Researcher: A tyrosine on one of the target's strands sits at the centre of this site, offering an antibody its ring, hydroxyl and backbone. The target is the bacterial UPF0235 protein UR30_C0007G0024: MLEKLKNHLASNSPTYLRVKVIPKSTKTEIVEILDDETIKIRLNAAPEKGKANIELIAYLSKTFKIPKNNITIISGHATPLKLIKII

The starting binder is this antibody Fv: VH: QVQLVQSGAEVKKPGSSVKVSCKASGGNFDYVSFSWVRQAPGQGLEYLGWIEQIEDDIKYNEKFKGRVTITADKSTSTAYMELSSLRSEDTAVYYCARADLLAFSLDYSYQYWGQGTMVTVSS VL: DVVMTQSPLSLPVTLGQPASISCRSSQSYVDSNGNARLYWFQQRPGQSPRRLIYKVSNRSSGVPDRFSGSGSGTDFTLKISRVEAEDVGVYYCMQNKQGLLTFGQGTKLEIK

Predicted structure:
Amino acid sequence: MLEKLKNHLASNSPTYLRVKVIPKSTKTEIVEILDDETIKIRLNAAPEKGKANIELIAYLSKTFKIPKNNITIISGHATPLKLIKII
Amino acid sequence: QVQLVQSGAEVKKPGSSVKVSCKASGGNFDYVSFSWVRQAPGQGLEYLGWIEQIEDDIKYNEKFKGRVTITADKSTSTAYMELSSLRSEDTAVYYCARADLLAFSLDYSYQYWGQGTMVTVSS
Amino acid sequence: DVVMTQSPLSLPVTLGQPASISCRSSQSYVDSNGNARLYWFQQRPGQSPRRLIYKVSNRSSGVPDRFSGSGSGTDFTLKISRVEAEDVGVYYCMQNKQGLLTFGQGTKLEIK
Repeated sequence: MLEKLKNHLASNSPTYLRVKVIPKSTKTEIVEILDDETIKIRLNAAPEKGKANIELIAYLSKTFKIPKNNITIISGHATPLKLIKII
Repeated sequence: QVQLVQSGAEVKKPGSSVKVSCKASGGNFDYVSFSWVRQAPGQGLEYLGWIEQIEDDIKYNEKFKGRVTITADKSTSTAYMELSSLRSEDTAVYYCARADLLAFSLDYSYQYWGQGTMVTVSS
Repeated sequence: DVVMTQSPLSLPVTLGQPASISCRSSQSYVDSNGNARLYWFQQRPGQSPRRLIYKVSNRSSGVPDRFSGSGSGTDFTLKISRVEAEDVGVYYCMQNKQGLLTFGQGTKLEIK
């Protein structure tokens, strides 16, 4: 699952992730990938949405070895369902 | 099954404009881009421009900048390319091609092409 | 400006024999892991382009295994292990950089 996603992101730019966040978790990780390509990610982050977004970007940057400046939340800044552009 | 169906052939006079449509059916439409490519008789493939439907971003080949307008209508799943100030050298078959933008669908990019639209520019 | 150069531009081949088409890019369009976004298309007479190969070496669904792609950096190759009559047409390499598509000039394959 994660390895396949790494390969797809490595193969194409720009590409997009459709992400649903689950806040206030004990660990930051990908939980599952739904049939509509939504990636569910639990976040170990403070309840403030700005801090959750920072944690999400940091997690994606580290997990996929992508510079943070190449990861942008383009919609859903204030909601659990987010669309993320990766360059 | 994804299909791209283009509008019919057109004969145009120099100085006029043409608008070619590309209607998509099947598959995910909301997270795709459309590229426009033309082929003059006996010539190779030439890129015109691209529209992606997530951020409504549009890119044009610099050669055609100022003459090409690319749009899309999400409600009808149709992409459009308009070429203005037509010249005889614009006589070509115009193709649309689809690319997927979501990470898990990227392997389908440029697999689906329209049937082509012949545009003939003559006096 | 990036240029994609194919060689040869004309390729007469005896039926049943191998064919090889070279594609060279003036600059490599690679992702963050060094993987090229290179495609090969077949255009049969009177038809739209058909995608044969994506990401250098991956065959599209329904493409026979006699077609193979290889290469890295700026140099890429499409091979047909045994040419069949249905393979007649023009072959194009293409690179995609963030929506900008750059095509090679095309290679016309004919049965001699």

How do they meet?

Modeller: All structures and binding changes here are computed, with no measurement to confirm them. Binder residues are marked HC or LC, for heavy or light chain, and numbered sequentially along each; unmarked residues are the target's. In CDR-H3, HC Leu101 and HC Ala103 form backbone hydrogen bonds with that tyrosine, Tyr16. CDR-H2 also reaches it, while the light chain lies along the loop around Asn12.

Researcher: HC Glu52 grazes Tyr16, and LC Asp31 rests against Ala10 and Ser11. Would you rate HC E52N with LC D31H positive, negative or null for affinity?

Modeller: Positive, by prediction, so this variant becomes the parent on which substitutions are built. HC Asn52 hydrogen-bonds to Tyr16, while LC His31 has no steady contact. The shorter, neutral amide may suit the tyrosine better, though neither substitution is isolated.

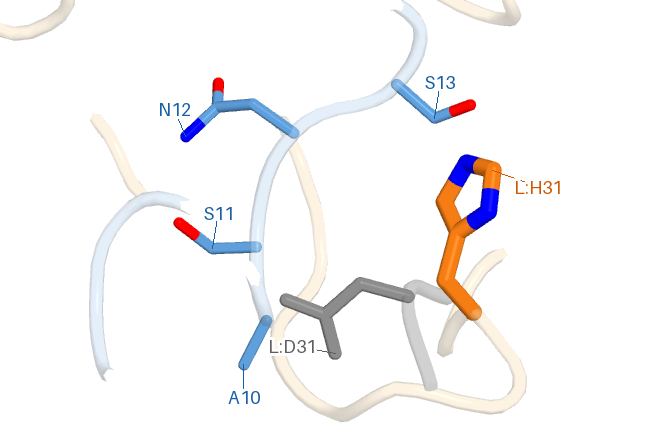
LC D31H near Ala10 and Ser11, with the old side chain gray, the new one orange and target residues blue. These views use one predicted model apiece and draw its polar contacts as dashes; the discussion ignores those that don't recur across predictions.

Researcher: HC Phe104 touches Met1, Leu5, Ile33, Glu37 and Ile39, and its backbone bonds to Glu37. LC Ala36 has no stable contact. How does HC F104L with LC A36S stack up against the parent?

Modeller: Ahead in predicted binding, and both carry forward. HC Leu104 keeps that packing except at Ile39 and loses the backbone bond; LC Ser36 stays off the target. Leucine may fit this largely hydrophobic patch more comfortably, but the contacts alone don't explain the gain.

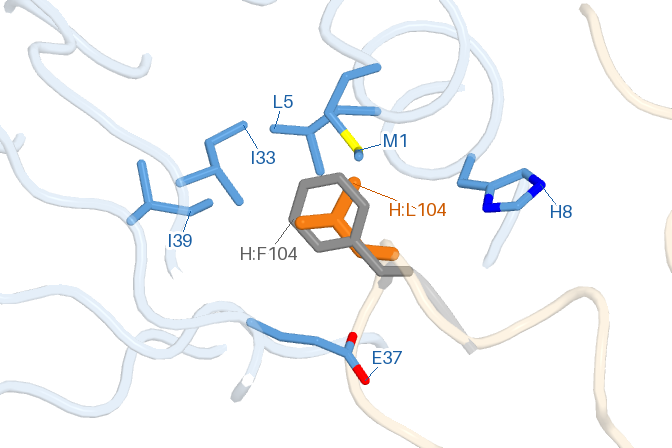
HC F104L among Met1, Leu5, Ile33, Glu37 and Ile39.

Researcher: HC Ser105 bonds to Glu37 through backbone and side chain, and LC Arg37 brushes Ser11 and Ser13. Is binding better after HC S105G with LC R37M?

Modeller: It is predicted to be about unchanged, so the parent stays. Glycine gives up the Glu37 bonds, while methionine lies against Ser11 and Asn12 and HC Leu104 reaches Ile39. The gains may offset the loss.

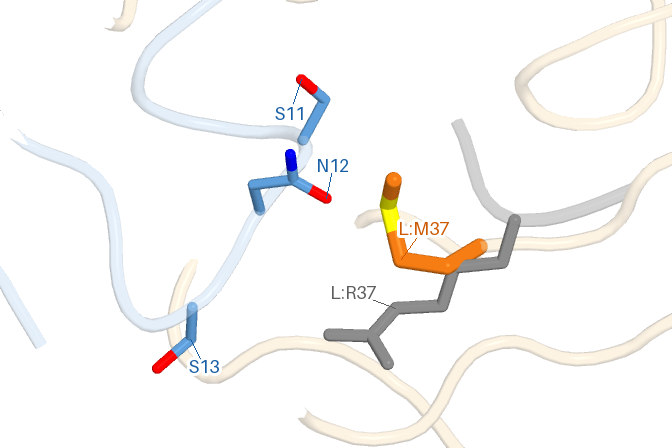
LC R37M beside Ser11, Asn12 and Ser13.

Researcher: With HC Leu104 on the hydrophobic patch and HC Ser105 holding Glu37, does HC L104F with HC S105N compromise recognition?

Modeller: Yes, in the predictions. Phenylalanine touches the same residues as leucine, asparagine only skims Glu37, and HC Tyr31 loses its hydrogen bond to Arg18. Two larger neighbours may crowd this part of CDR-H3.

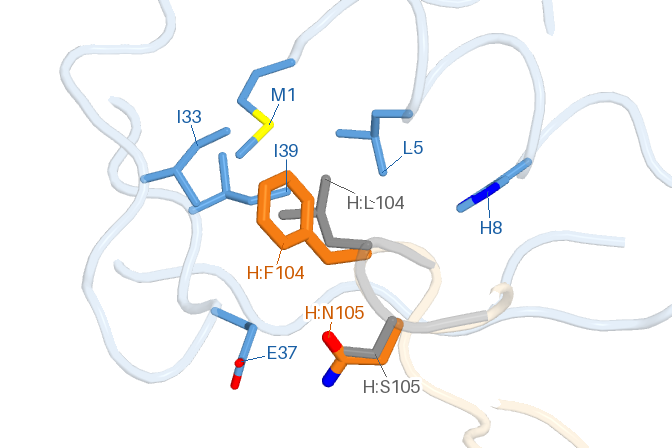
HC L104F and HC S105N near Leu5, Ile33 and Glu37.

Researcher: HC Leu101 lies on Tyr16, its backbone bonding to Thr15 and Tyr16. HC Leu106 touches His8 and Asn12. Is HC L101N with HC L106V likely to reinforce the interaction?

Modeller: No, it is expected to undermine it. Asparagine preserves the old contacts, but valine keeps only Asn12, and LC Lys55 loses its hydrogen bond to His8. A poorer hold on that helix residue is a plausible cause.

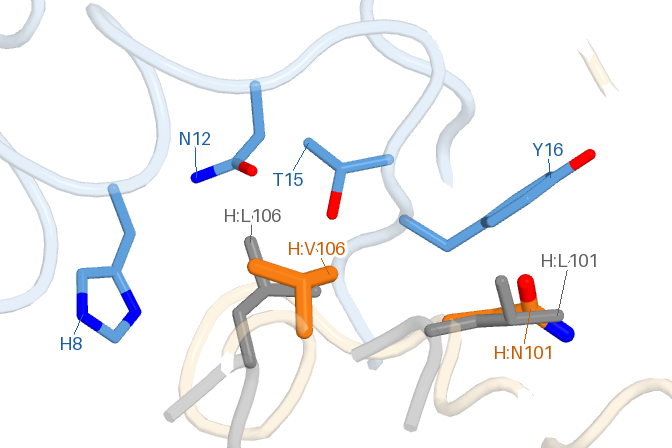
HC L101N and HC L106V with His8, Asn12, Thr15 and Tyr16.

Researcher: HC L106P replaces that same leucine on His8 and Asn12, and LC S36A reverts a residue without contacts. Will the target be bound less tightly?

Modeller: Yes, less tightly, as modelled. The binder shifts, proline merely brushes Glu37, and both the HC Tyr31 bond to Arg18 and the HC Ser105 backbone bond to Glu37 disappear. Proline's constrained backbone probably reshapes the loop.

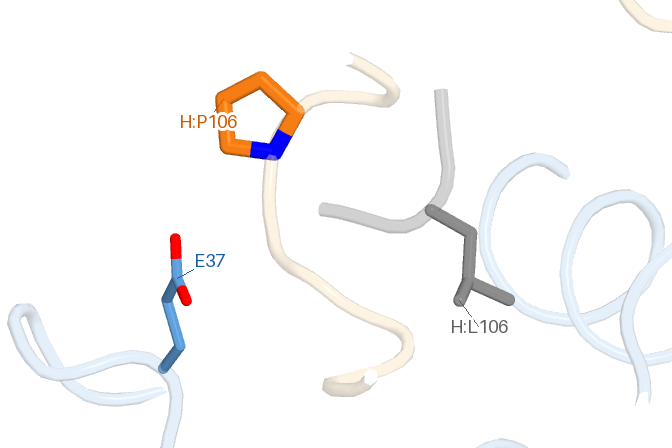
HC L106P near Glu37, with the old binder laid onto the new pose.

Researcher: HC Asp100 and HC Tyr108, both in CDR-H3, make no lasting target contact. How would you rate HC D100S with HC Y108S for affinity?

Modeller: Positive, the predictions say, and this becomes the parent. Neither serine engages the target, though HC Leu104 gains Ile39. Smaller residues might let the loop settle better, but direct contacts offer no explanation.

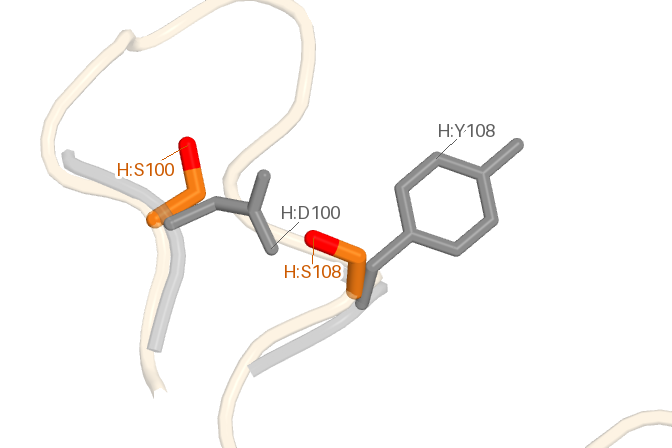
HC D100S and HC Y108S, with no target residue close enough to draw.

Researcher: HC Leu106 now rests on His8 alone, and HC Tyr110 has no steady partner. How does HC L106F with HC Y110F compare with this parent?

Modeller: It falls behind in predicted binding. HC Phe106 spreads over Met1, Lys4, Leu5 and His8, while HC Phe110 remains unengaged. However, HC Asp107 loses its salt bridge to Lys4, which may outweigh the added packing.

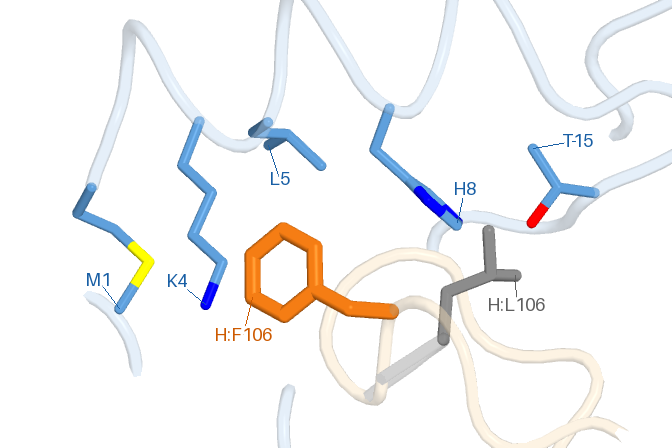
HC L106F against Met1, Lys4, Leu5 and His8.

Researcher: Besides that salt bridge, HC Asp107 hydrogen-bonds to His8, where HC Leu106 sits. Is binding better after HC L106Y with HC D107P?

Modeller: No, it is predicted to be far worse. Tyrosine touches His8 and Ser11, and proline touches His8, but the salt bridge is gone, along with the His8 bonds from the aspartate and LC Lys55. Packing seems a poor replacement for this polar network.

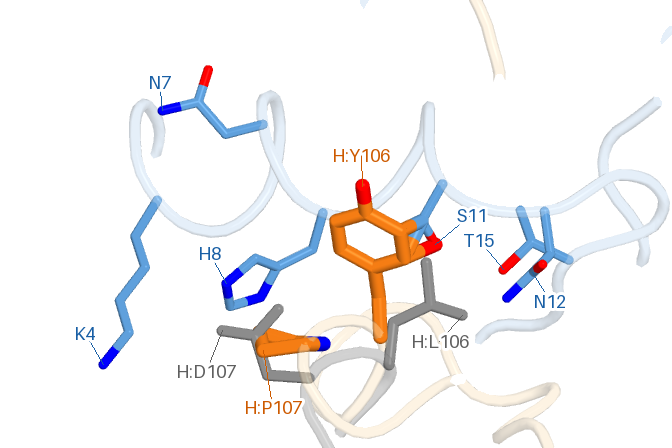
HC L106Y and HC D107P near Lys4, His8 and Ser11.

Researcher: HC N52D changes a residue bonded to Tyr16, and HC D107E lengthens the acid holding Lys4 and His8. Do they compromise recognition?

Modeller: Yes, computed recognition suffers. The Tyr16 bond and Lys4 salt bridge survive, but neither HC Glu107 nor LC Lys55 bonds to His8. Glutamate may be too long there, or an acid at HC position 52 may be unfavorable, consistent with the earlier gain when one was removed.

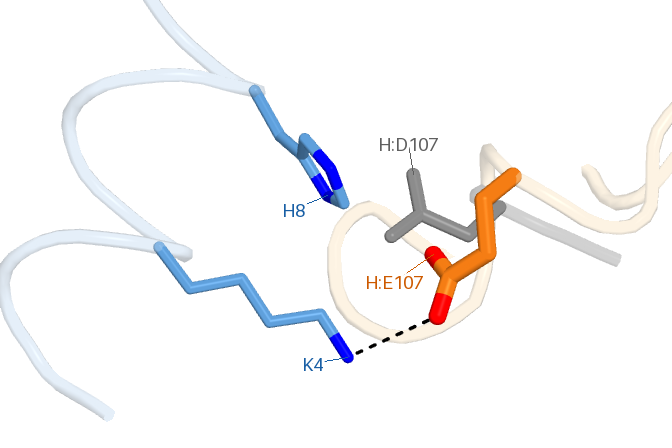
HC D107E beside Lys4 and His8.

Researcher: HC Tyr31, in CDR-H1, bonds to Arg18 and leans on it and Leu83. HC Leu102 touches Tyr16, Arg18 and Glu37. Is HC Y31F with HC L102N likely to reinforce the interaction?

Modeller: No, it is predicted to weaken. Phenylalanine contacts Leu17, Arg18 and Leu83 without the hydrogen bond, and asparagine only grazes Thr15, Tyr16 and Glu37. The missing hydroxyl, the lost leucine packing or both could be responsible.

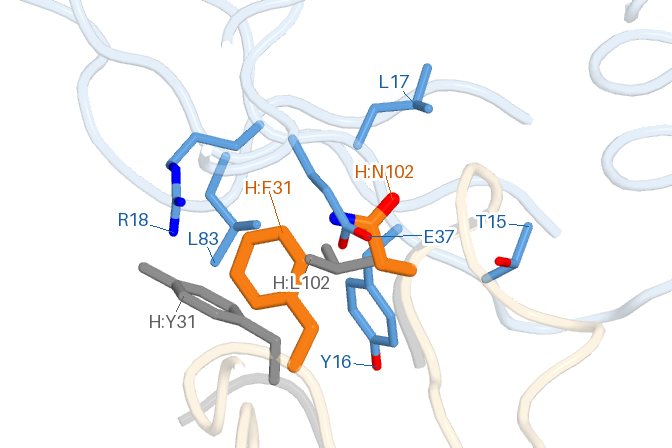
HC Y31F and HC L102N around Tyr16, Arg18, Glu37 and Leu83.

Researcher: HC Glu55 bonds to Tyr16, touches Ile74 and forms a salt bridge with Lys85. LC Arg37 skims Ser11, Ser13 and Pro14. Will the target be held less tightly after HC E55L with LC R37K?

Modeller: No, about equally tightly by prediction, and the parent stays. Leucine retains only packing against Tyr16, and HC Asn52 loses its bond there. Lysine gains Asn12 and HC Ile54 gains Leu83, perhaps compensating.

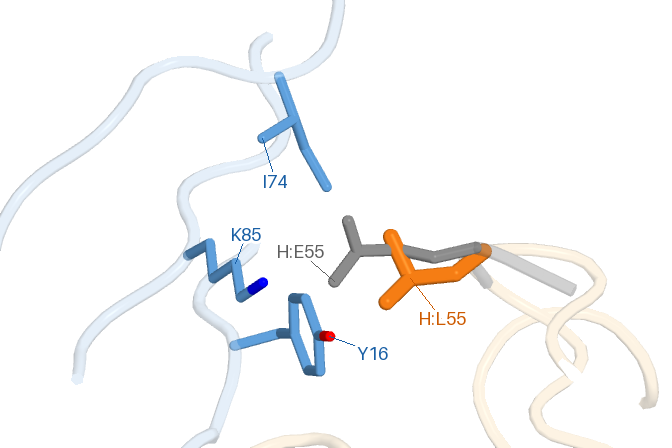
HC E55L with Tyr16, Ile74 and Lys85.

Researcher: Starting from those same parent contacts, how would you rate HC E55L with LC R37T?

Modeller: Negative for predicted affinity. Threonine finds no steady partner, leucine scarcely reaches Tyr16, Ile74 and Lys85, and the HC Asn52 bond is again lost. Only LC position 37 differs from the previous variant, suggesting that lysine's longer reach helps once the glutamate is gone.

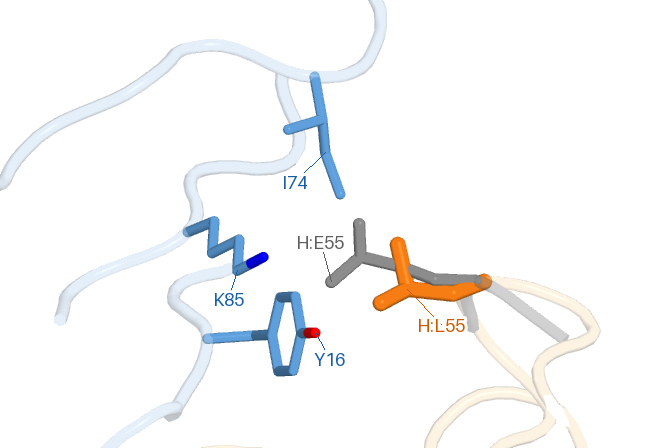
HC E55L in the LC R37T variant, near Tyr16, Ile74 and Lys85.

Researcher: Neither LC Val30 in CDR-L1 nor LC Lys97 in CDR-L3 holds the target. How does LC V30I with LC K97H stack up?

Modeller: Roughly level in modelled binding, so neither is kept. The new residues make no steady contact either, which probably explains it.

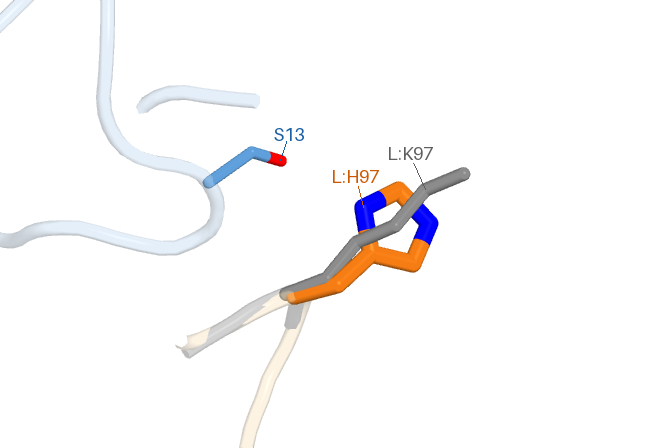
LC K97H near Ser13.

Researcher: HC Ala103 nestles against Leu9 and Thr15, its backbone bonding to His8, Thr15 and Tyr16. HC Leu104 covers Leu5, Ile33, Glu37 and Ile39. Is binding better after HC A103N with HC L104N?

Modeller: No, the prediction is much worse. HC Asn103 stays well connected, losing Thr15 but bonding to Leu9's backbone, whereas HC Asn104 keeps only Glu37. Leaving the hydrophobic patch is a likely cost, although the substitutions aren't separated.

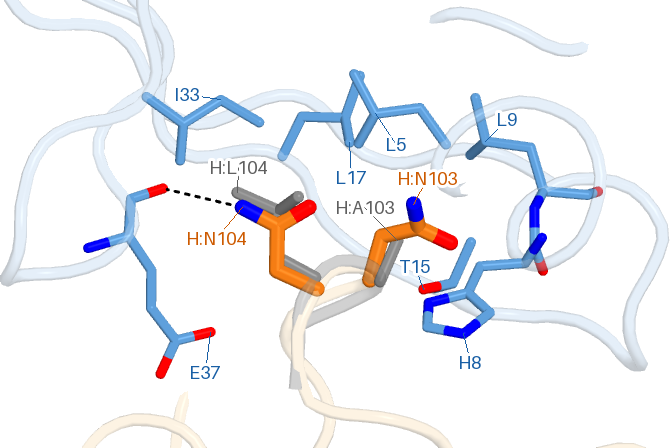
HC A103N and HC L104N among Leu5, His8, Leu9, Ile33 and Glu37.

Researcher: HC A103L with HC L104E replaces the same alanine by the strand and leucine on the patch. Does that compromise recognition?

Modeller: Yes, severely, as computed. The binder moves: HC Leu103 takes over Ile33 and Glu37, HC Glu104 turns to His8, and backbone bonds to Thr15 and Tyr16 are lost. Added bulk beside a charge unsuited to the patch may push the loop out of register.

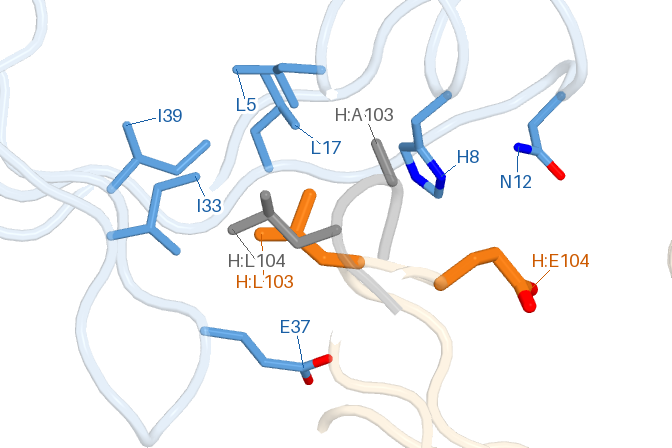
HC A103L and HC L104E near His8, Ile33, Glu37 and Ile39.

Researcher: Which design comes out best overall?

Modeller: The one carrying HC E52N, HC D100S, HC F104L, HC Y108S, LC D31H and LC A36S. It is predicted to bind far better than the start, with a confidently modelled interface: VH: QVQLVQSGAEVKKPGSSVKVSCKASGGNFDYVSFSWVRQAPGQGLEYLGWINQIEDDIKYNEKFKGRVTITADKSTSTAYMELSSLRSEDTAVYYCARASLLALSLDSSYQYWGQGTMVTVSS VL: DVVMTQSPLSLPVTLGQPASISCRSSQSYVHSNGNSRLYWFQQRPGQSPRRLIYKVSNRSSGVPDRFSGSGSGTDFTLKISRVEAEDVGVYYCMQNKQGLLTFGQGTKLEIK

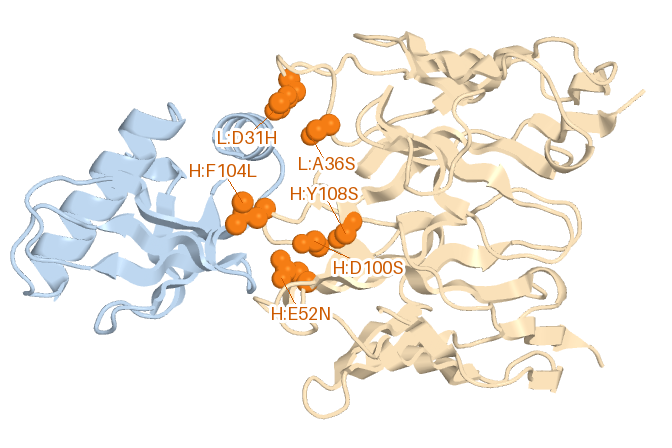
The final complex, with the target pale blue, the binder pale orange and side chains that differ from the start as orange spheres.

Researcher: What does this target want from a binder?

Modeller: The predictions favor a CDR-H3 backbone paired with Tyr16, with a small alanine at HC 103 between leucines at HC 102 and HC 104, the latter covering Leu5, Ile33 and Ile39. Against the helix, they favor leucine at HC 106 and aspartate at HC 107, which holds both Lys4 and His8. Around the strands, they favor a neutral amide at HC 52, tyrosine at HC 31 for Arg18 and, less strictly, glutamate at HC 55 for Lys85. Serines at HC 100 and HC 108 may help indirectly.

Because substitutions come in pairs, these individual preferences are inferences. The predictions argue against proline at HC 106 or HC 107, aromatic bulk at HC 106, and a larger HC 103 combined with a polar or charged HC 104.